Researcher: The target is an RNA methyltransferase from Bacteroidota, possibly just one domain of it: MAYDEFLADRARRYLNQKSVCFTEKKMIGGLCFMVNDKMCFGMHIDKNTDSSLLMARIGIDKYEEALTKPHCSEMNFTGRSMKGYVFVSAEGIDTDKELEFWLQLCLDYNPLAKKSKKRIPKKK

The starting nanobody, numbered sequentially like the target, is: QVQLQESGGGLVQPGGSLRLSCAASGDTFEIFIVGWYRQSPGKQRELVATIDYRDRTEHVYSVKGRFTISRENAKNAWYLQMNSLKPEDTGVYYCHAVLLFGAESWGQGTQVTVSS

Folding the sequences together gives this model.
Amino acid sequence: MAYDEFLADRARRYLNQKSVCFTEKKMIGGLCFMVNDKMCFGMHIDKNTDSSLLMARIGIDKYEEALTKPHCSEMNFTGRSMKGYVFVSAEGIDTDKELEFWLQLCLDYNPLAKKSKKRIPKKK
Amino acid sequence: QVQLQESGGGLVQPGGSLRLSCAASGDTFEIFIVGWYRQSPGKQRELVATIDYRDRTEHVYSVKGRFTISRENAKNAWYLQMNSLKPEDTGVYYCHAVLLFGAESWGQGTQVTVSS
């Protein structure tokens, strides 16, 4: 599995508790939670540690402060930082209060986030 | 899942120009980095240029000033403008995407041949 179903259930419970409308999108590398047609957060199992990583879209304003917290790291692909996105390791989301802290940061940012651009259909 | 389709390859004389296109389809949600790679006969596939979700570009030294990677914001499409082509630019050019969670996708490739 590309993600931990128990972690997904914990996230679903929090979103339901907060009365947040969301959808889920399974991807090759993990699971994304969509709020207001925008990626809000995601999760996957890191191949190197065989443990969960939460991918949290928290935006630029909270980014540098978040990186000072334990178990939180920048999201980096091919040497490029994805500013406004962080990974949180399993140790940083162990309790529901810890998970809820990160999820609430994502929910707070979500109304400000830009939507993904739609693909323009080709004629015929 | 993301499918990538290259186009625009062909036969061109030295000094000529070609524009390669890469169209993405399927689950194109949050493609973060796109790159062009090339493979010459008997050699390993090598990076040519990259562009990320913030439009930061990098080009390898051998193509700087001649090749330009770009993105069309309204489409899931990326381009490689290749000018002043040389015989050593001959090879199969591949579009490559780095996706959410580090997953990768490759196109099938398009042949570029530079010869007189």

Modeller: All structures and mutation effects here are computed predictions, not measurements.

Researcher: What does T28Y do in the nanobody's CDR1?

Modeller: T28 has no consistent contact with the target. With tyrosine the modelled interaction gets stronger, so this becomes the working design. Y28 only grazes target M27 and R119; its longer reach may help, but such light contacts explain little.

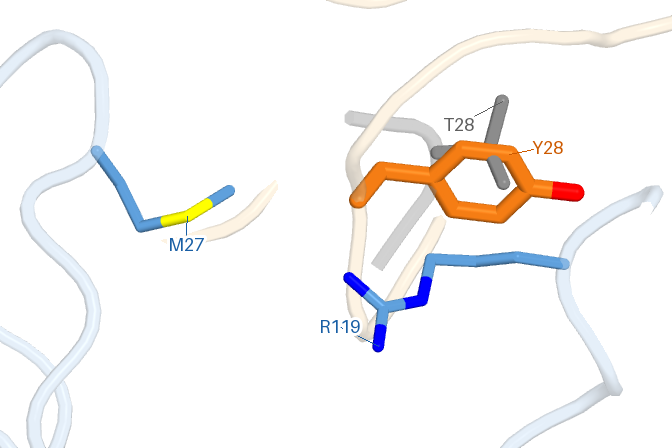
T28Y beside target M27 and R119, with the old side chain gray, the new one orange and target residues blue. The close-ups each come from a single predicted structure, whose polar contacts are dashed; the text follows the consensus of the predictions, so the two can differ.

Researcher: And I33A, also in CDR1?

Modeller: I33 rests against target F77, R80 and M82. Alanine is predicted to diminish binding, so I33 stays. A33 keeps only F77, and the nanobody's L100 loses target C32. A methyl group is probably too small to cover this patch.

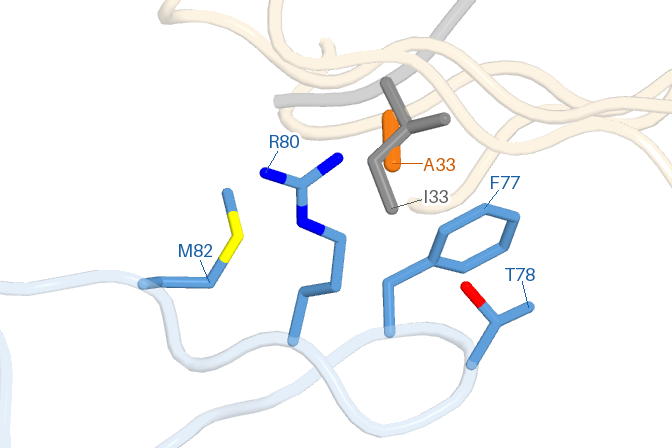
I33A with target F77, T78, R80 and M82.

Researcher: What about A103Y in CDR3?

Modeller: A103 brushes target I28. Expected affinity is about the same with tyrosine, and the mutation is not kept. The ring does lie against I28, but that added contact apparently contributes little.

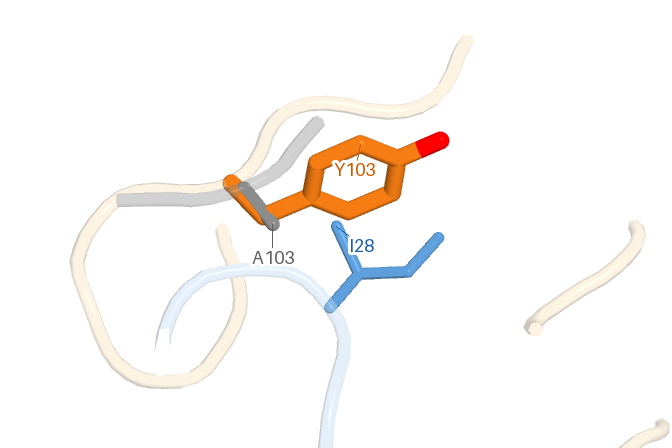
A103Y next to target I28.

Researcher: How does F29K fare in CDR1?

Modeller: F29 sits against target K25, M27 and M34. The modelled interaction gets much weaker, and F29 stays. No reliable binding arrangement emerges, so there are no new contacts to read. A positive charge may be unwelcome beside methionines and a lysine.

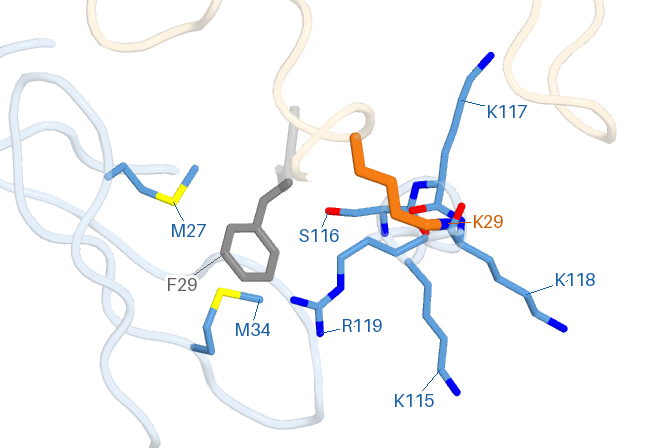
F29K laid onto the earlier design's pose, with target M27, M34 and K115 through R119.

Researcher: And F29W?

Modeller: This replaces the same ring against target K25, M27 and M34 with a larger one. It is expected to reduce affinity sharply and is dropped. The model cannot place this mutant with confidence either. Tryptophan may be too bulky for this arrangement of the loop.

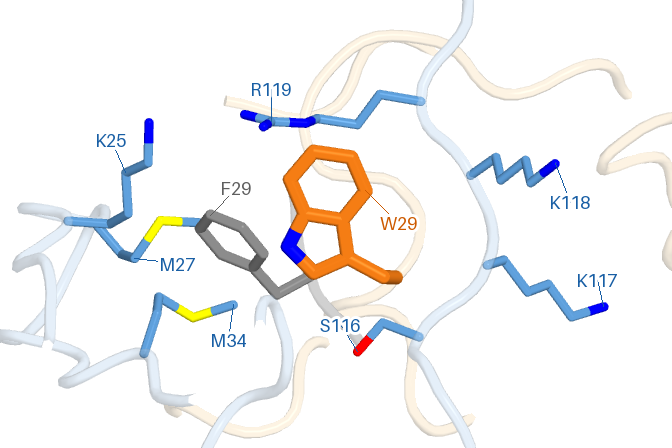
F29W laid onto the earlier design's pose, with target K25, M27, M34 and S116 through R119.

Researcher: What happens with F101N in CDR3?

Modeller: F101 nestles among target G29, G30, L31, G42, M43, H44 and M55. Asparagine is predicted to diminish binding greatly, so F101 stays. No dependable complex is found. Glycines leave room for a flat ring to lie close to the backbone, a space that a small polar amide probably fills poorly.

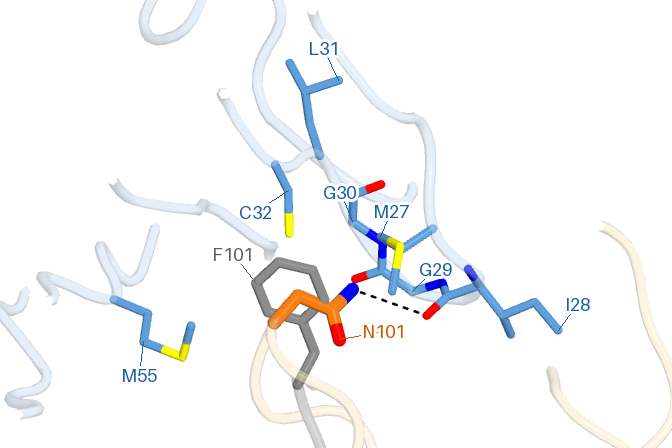
F101N with target M27 through C32 and M55.

Researcher: And nearby L99M?

Modeller: L99 has only glancing contact with target F77. Methionine leaves predicted binding essentially unchanged and is not adopted. It skims F77 just as leucine does, so the exchange of hydrophobic side chains seems to offer the target nothing new.

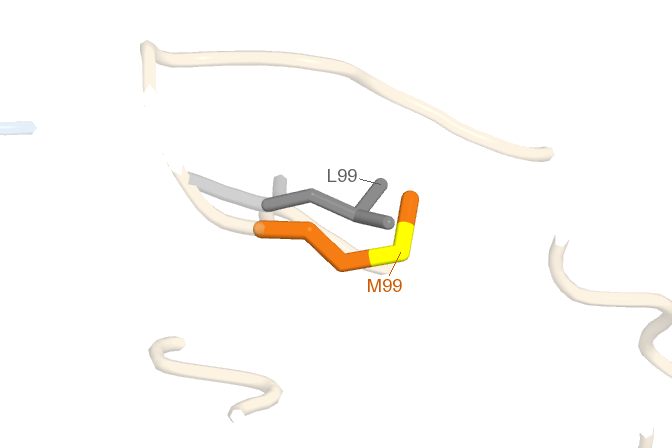
L99M, with no target residue close enough to be drawn.

Researcher: What does Y28Q+I33T do?

Modeller: Y28 grazes target M27 and R119, while I33 covers target F77, R80 and M82. The modelled interaction gets far weaker, and neither mutation is kept. The mutant has no trustworthy placement. Both changes give up nonpolar surface, and I33A suggests that matters at position 33, but their shares cannot be separated.

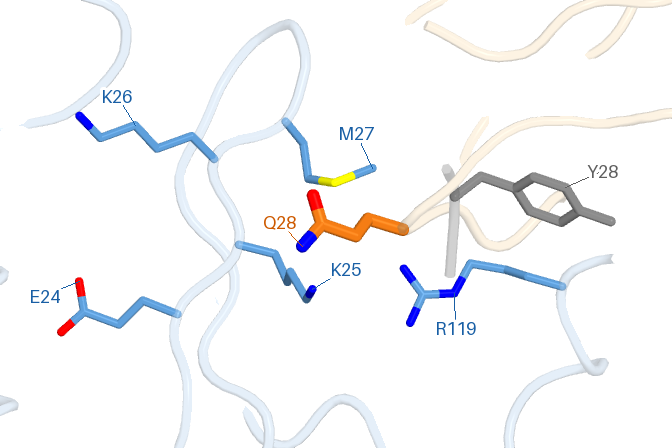
Y28Q from this mutant laid onto the earlier design's pose, with target E24 through M27 and R119.

Researcher: How about L100R in CDR3?

Modeller: L100 is tucked against target C32, M39 and M55. Arginine is expected to reduce affinity severely, so leucine stays. The binding geometry becomes uncertain. These sulfur-containing side chains form a greasy patch, where burying an unpaired charge is likely to be costly.

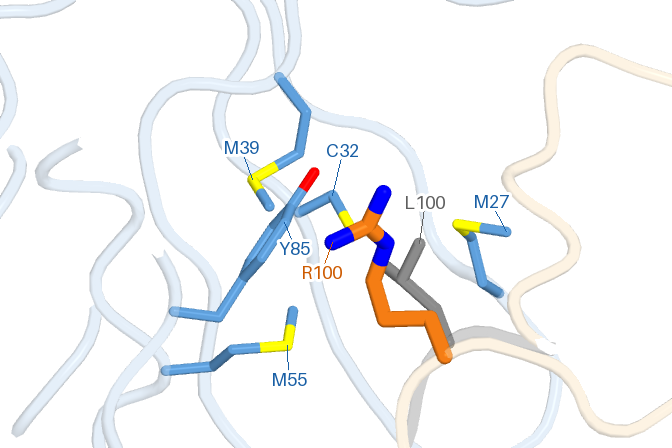
L100R with target M27, C32, M39, M55 and Y85.

Researcher: What does R54E do in CDR2?

Modeller: R54 makes only faint contact with target I60 and K83. The charge reversal is predicted to boost binding greatly, and it joins T28Y in the working design. E54 forms a salt bridge with target R57, hydrogen bonds to and rests on target Y85, and makes a backbone hydrogen bond to target K114. An acid probably suits this basic area much better than arginine.

The interface also shifts. Nanobody F32 and Y53 gain target M39, and D52 takes over target M82 from Y53, while Q1 loses target I28 and I33 loses target R80.

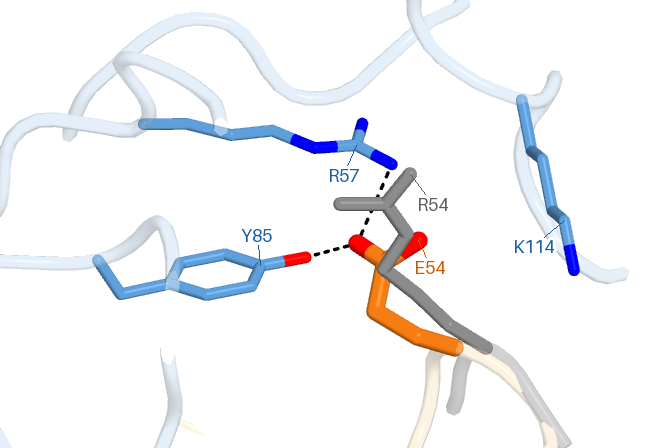
R54E with target R57, Y85 and K114, the old binder laid onto the new pose.

Researcher: And F29Y+D55T, across CDR1 and CDR2?

Modeller: F29 lies against target K25, M27 and M34, and D55 forms salt bridges with target K114 and K117. The modelled interaction is about as strong as before, so the working design stands. Y29 meets target K26 and M27, while T55 merely brushes the two lysines. Nanobody Y53 and N73 lose target K117, and R56 stops leaning on target K83. Those salt bridges may be dispensable, although one mutation could be offsetting the other.

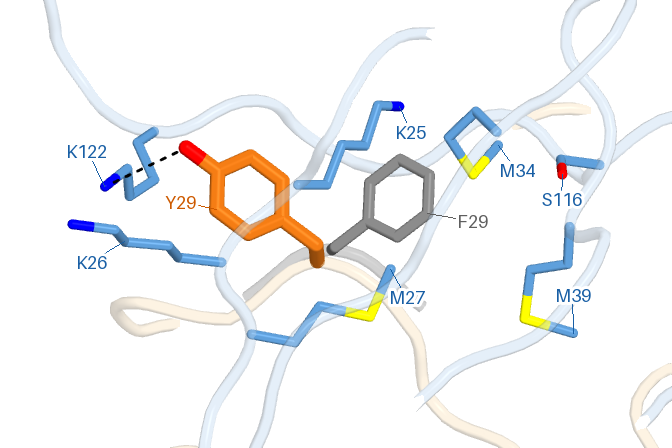
F29Y from this mutant with target K25, K26, M27, M34, M39, S116 and K122.

Researcher: What about Y53A+R56Y in CDR2?

Modeller: Y53 touches target M39 and K117 and hydrogen bonds to S116 and, through its backbone, K117. R56 hydrogen bonds through its backbone to target R80, despite their like charges, and also rests on target K83 and bonds to its backbone. The pair is predicted to diminish binding heavily and is discarded.

A53 just reaches target Y85, and Y56 skims target I60 and K83. Nanobody F32 loses target M39, and D55 its salt bridge to target K117. Dismantling this network probably explains the drop, but neither mutation can be singled out.

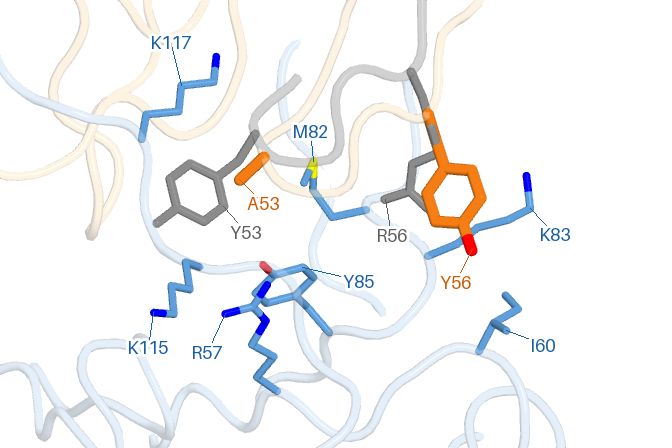
Y53A+R56Y with target R57, I60, M82, K83, Y85, K115 and K117.

Researcher: And D52G in the same loop?

Modeller: D52 makes a salt bridge with target R80 and sits against R80 and M82. Glycine is expected to reduce affinity, so D52 stays. G52 hardly reaches R80, and nanobody F29 loses target K25, M27 and M34. Y28 gains a backbone hydrogen bond with target I28, and F101 gains target M55, but these apparently cannot make up for the lost charge pair and packing.

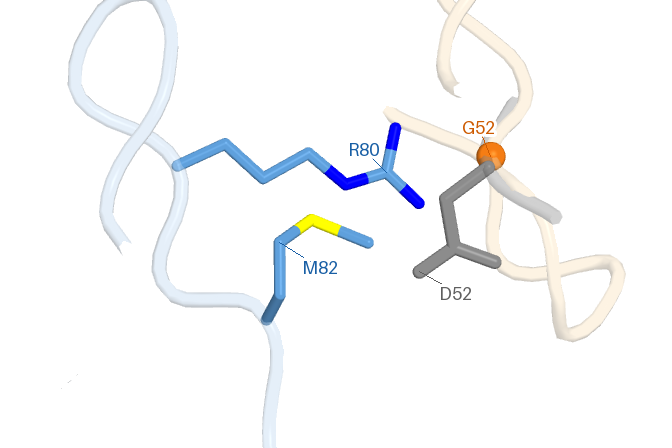
D52G with target R80 and M82.

Researcher: How does F29I behave?

Modeller: F29 still contacts target K25, M27 and M34. Predicted binding holds about level, and the mutation is not carried forward. I29 has no persistent target contact; nanobody F32 also loses target M39, and Y53 and R71 lose target K117. So the ring seems unnecessary here. Lysine and tryptophan may have introduced a problem of their own, though those mutants also lacked E54.

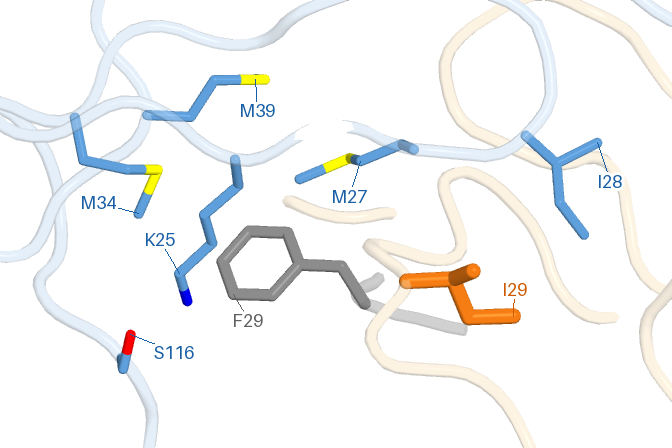
F29I with target K25, M27, I28, M34, M39 and S116.

Researcher: What does E30I+F32V do in CDR1?

Modeller: E30 lightly touches target M27, M39, S116 and K117, while F32 spreads across target M39, M75, F77, M82 and Y85. The pair is expected to enhance affinity, and both enter the working design. I30 settles on target M27, and V32 keeps only F77. Nanobody Y28 gains a backbone-to-backbone hydrogen bond with target I28, I33 regains target R80, and F29 loses its three partners. The loop may sit better with a hydrophobic residue on M27 and less bulk at position 32, but the credit cannot be divided.

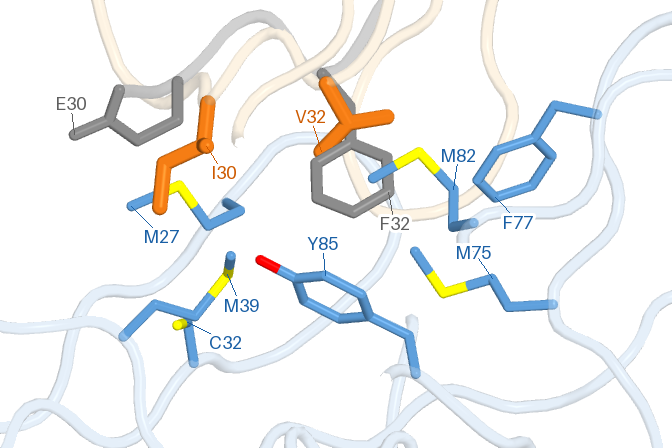
E30I+F32V with target M27, C32, M39, M75, F77, M82 and Y85.

Researcher: And V32I+I33L?

Modeller: V32 touches target F77, and I33 touches target F77, R80 and M82. The modelled interaction hardly changes, so V32 and I33 remain. I32 picks up M82 as L33 lets it go, which suggests the pair covers much the same surface.

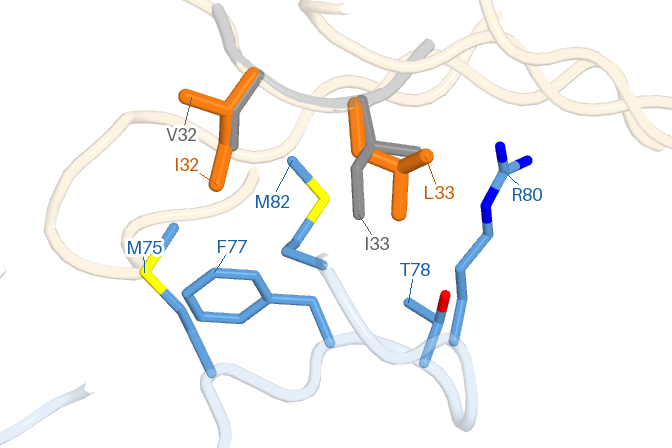
V32I+I33L with target M75, F77, T78, R80 and M82.

Researcher: What about V32E?

Modeller: V32 rests on target F77. Glutamate is predicted to diminish binding drastically and is not kept. The model finds no convincing way to seat this mutant. Phenylalanine, valine and isoleucine are all accommodated here, so a charge against this nonpolar patch is the likely problem.

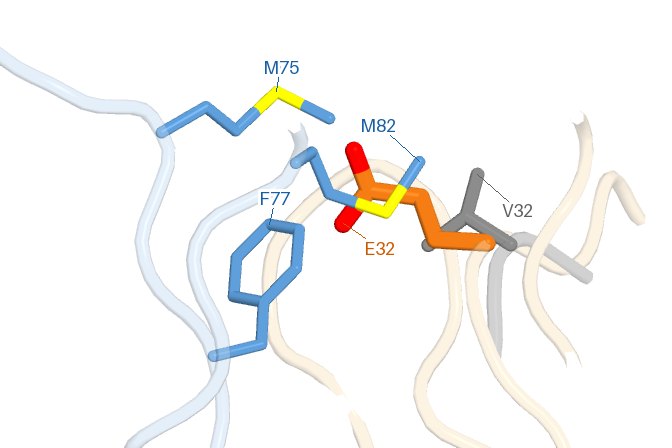
V32E laid onto the earlier design's pose, with target M75, F77 and M82.

Researcher: And G102E in CDR3?

Modeller: G102 only just meets target F77. With glutamate the modelled interaction gets weaker, so glycine stays. E102 hydrogen bonds to target H44 and lies against H44 and F87, gains that do not explain the result. Perhaps the loop needs glycine's flexibility, or partly burying the acid costs more than the bond returns.

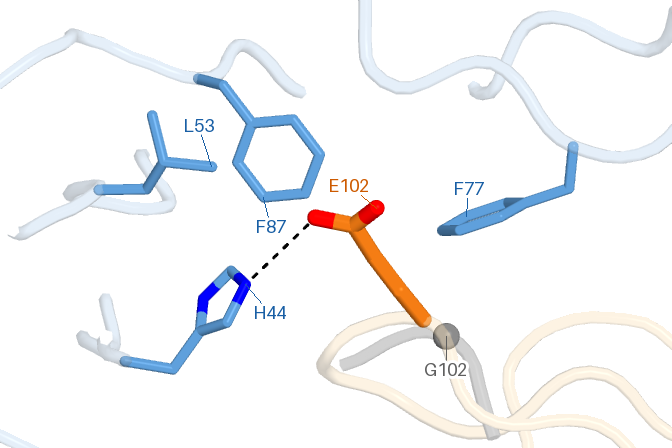
G102E with target H44, L53, F77 and F87.

Researcher: Which design is best overall?

Modeller: The one carrying T28Y+E30I+F32V+R54E. It has a confidently modelled interface and is predicted to bind far more strongly than the starting nanobody. Its sequence is: QVQLQESGGGLVQPGGSLRLSCAASGDYFIIVIVGWYRQSPGKQRELVATIDYEDRTEHVYSVKGRFTISRENAKNAWYLQMNSLKPEDTGVYYCHAVLLFGAESWGQGTQVTVSS

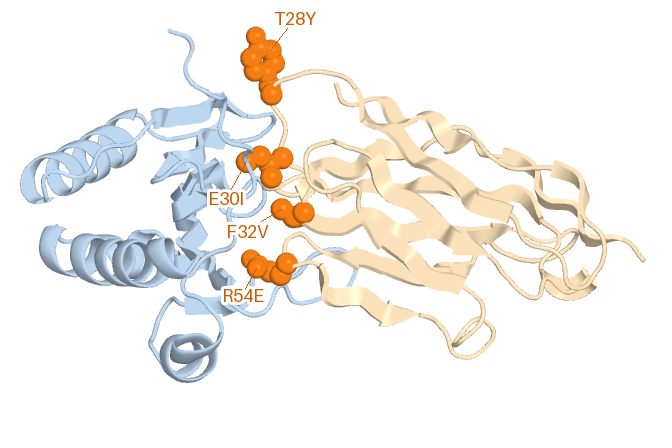
The whole final complex, with the target pale blue, the nanobody pale orange and side chains that differ from the start as orange spheres.

Researcher: What does this target want from a binder?

Modeller: The predictions favor hydrophobic packing alongside well-placed acids. In CDR3, that means a ring at F101 against target G29 to L31 and G42 to H44, nonpolar L100 against target C32, M39 and M55, and glycine at 102. In CDR1, they favor medium-sized hydrophobic residues at 32 and 33 on the target's F77 patch, with Y28 and I30 on target M27, although I30 and V32 are supported only as a pair.

In CDR2, they favor D52 facing target R80 and E54 facing target R57 and Y85, with Y53 and R56 best retained together. The substitutions at 99 and 103 make little predicted difference.

The predictions argue against charges at 32 or 100, a small polar residue at 101, alanine at 33, and lysine or tryptophan at 29. An acid is favored where it meets a target arginine, whereas an extra contact or hydrogen bond alone does not ensure stronger predicted binding.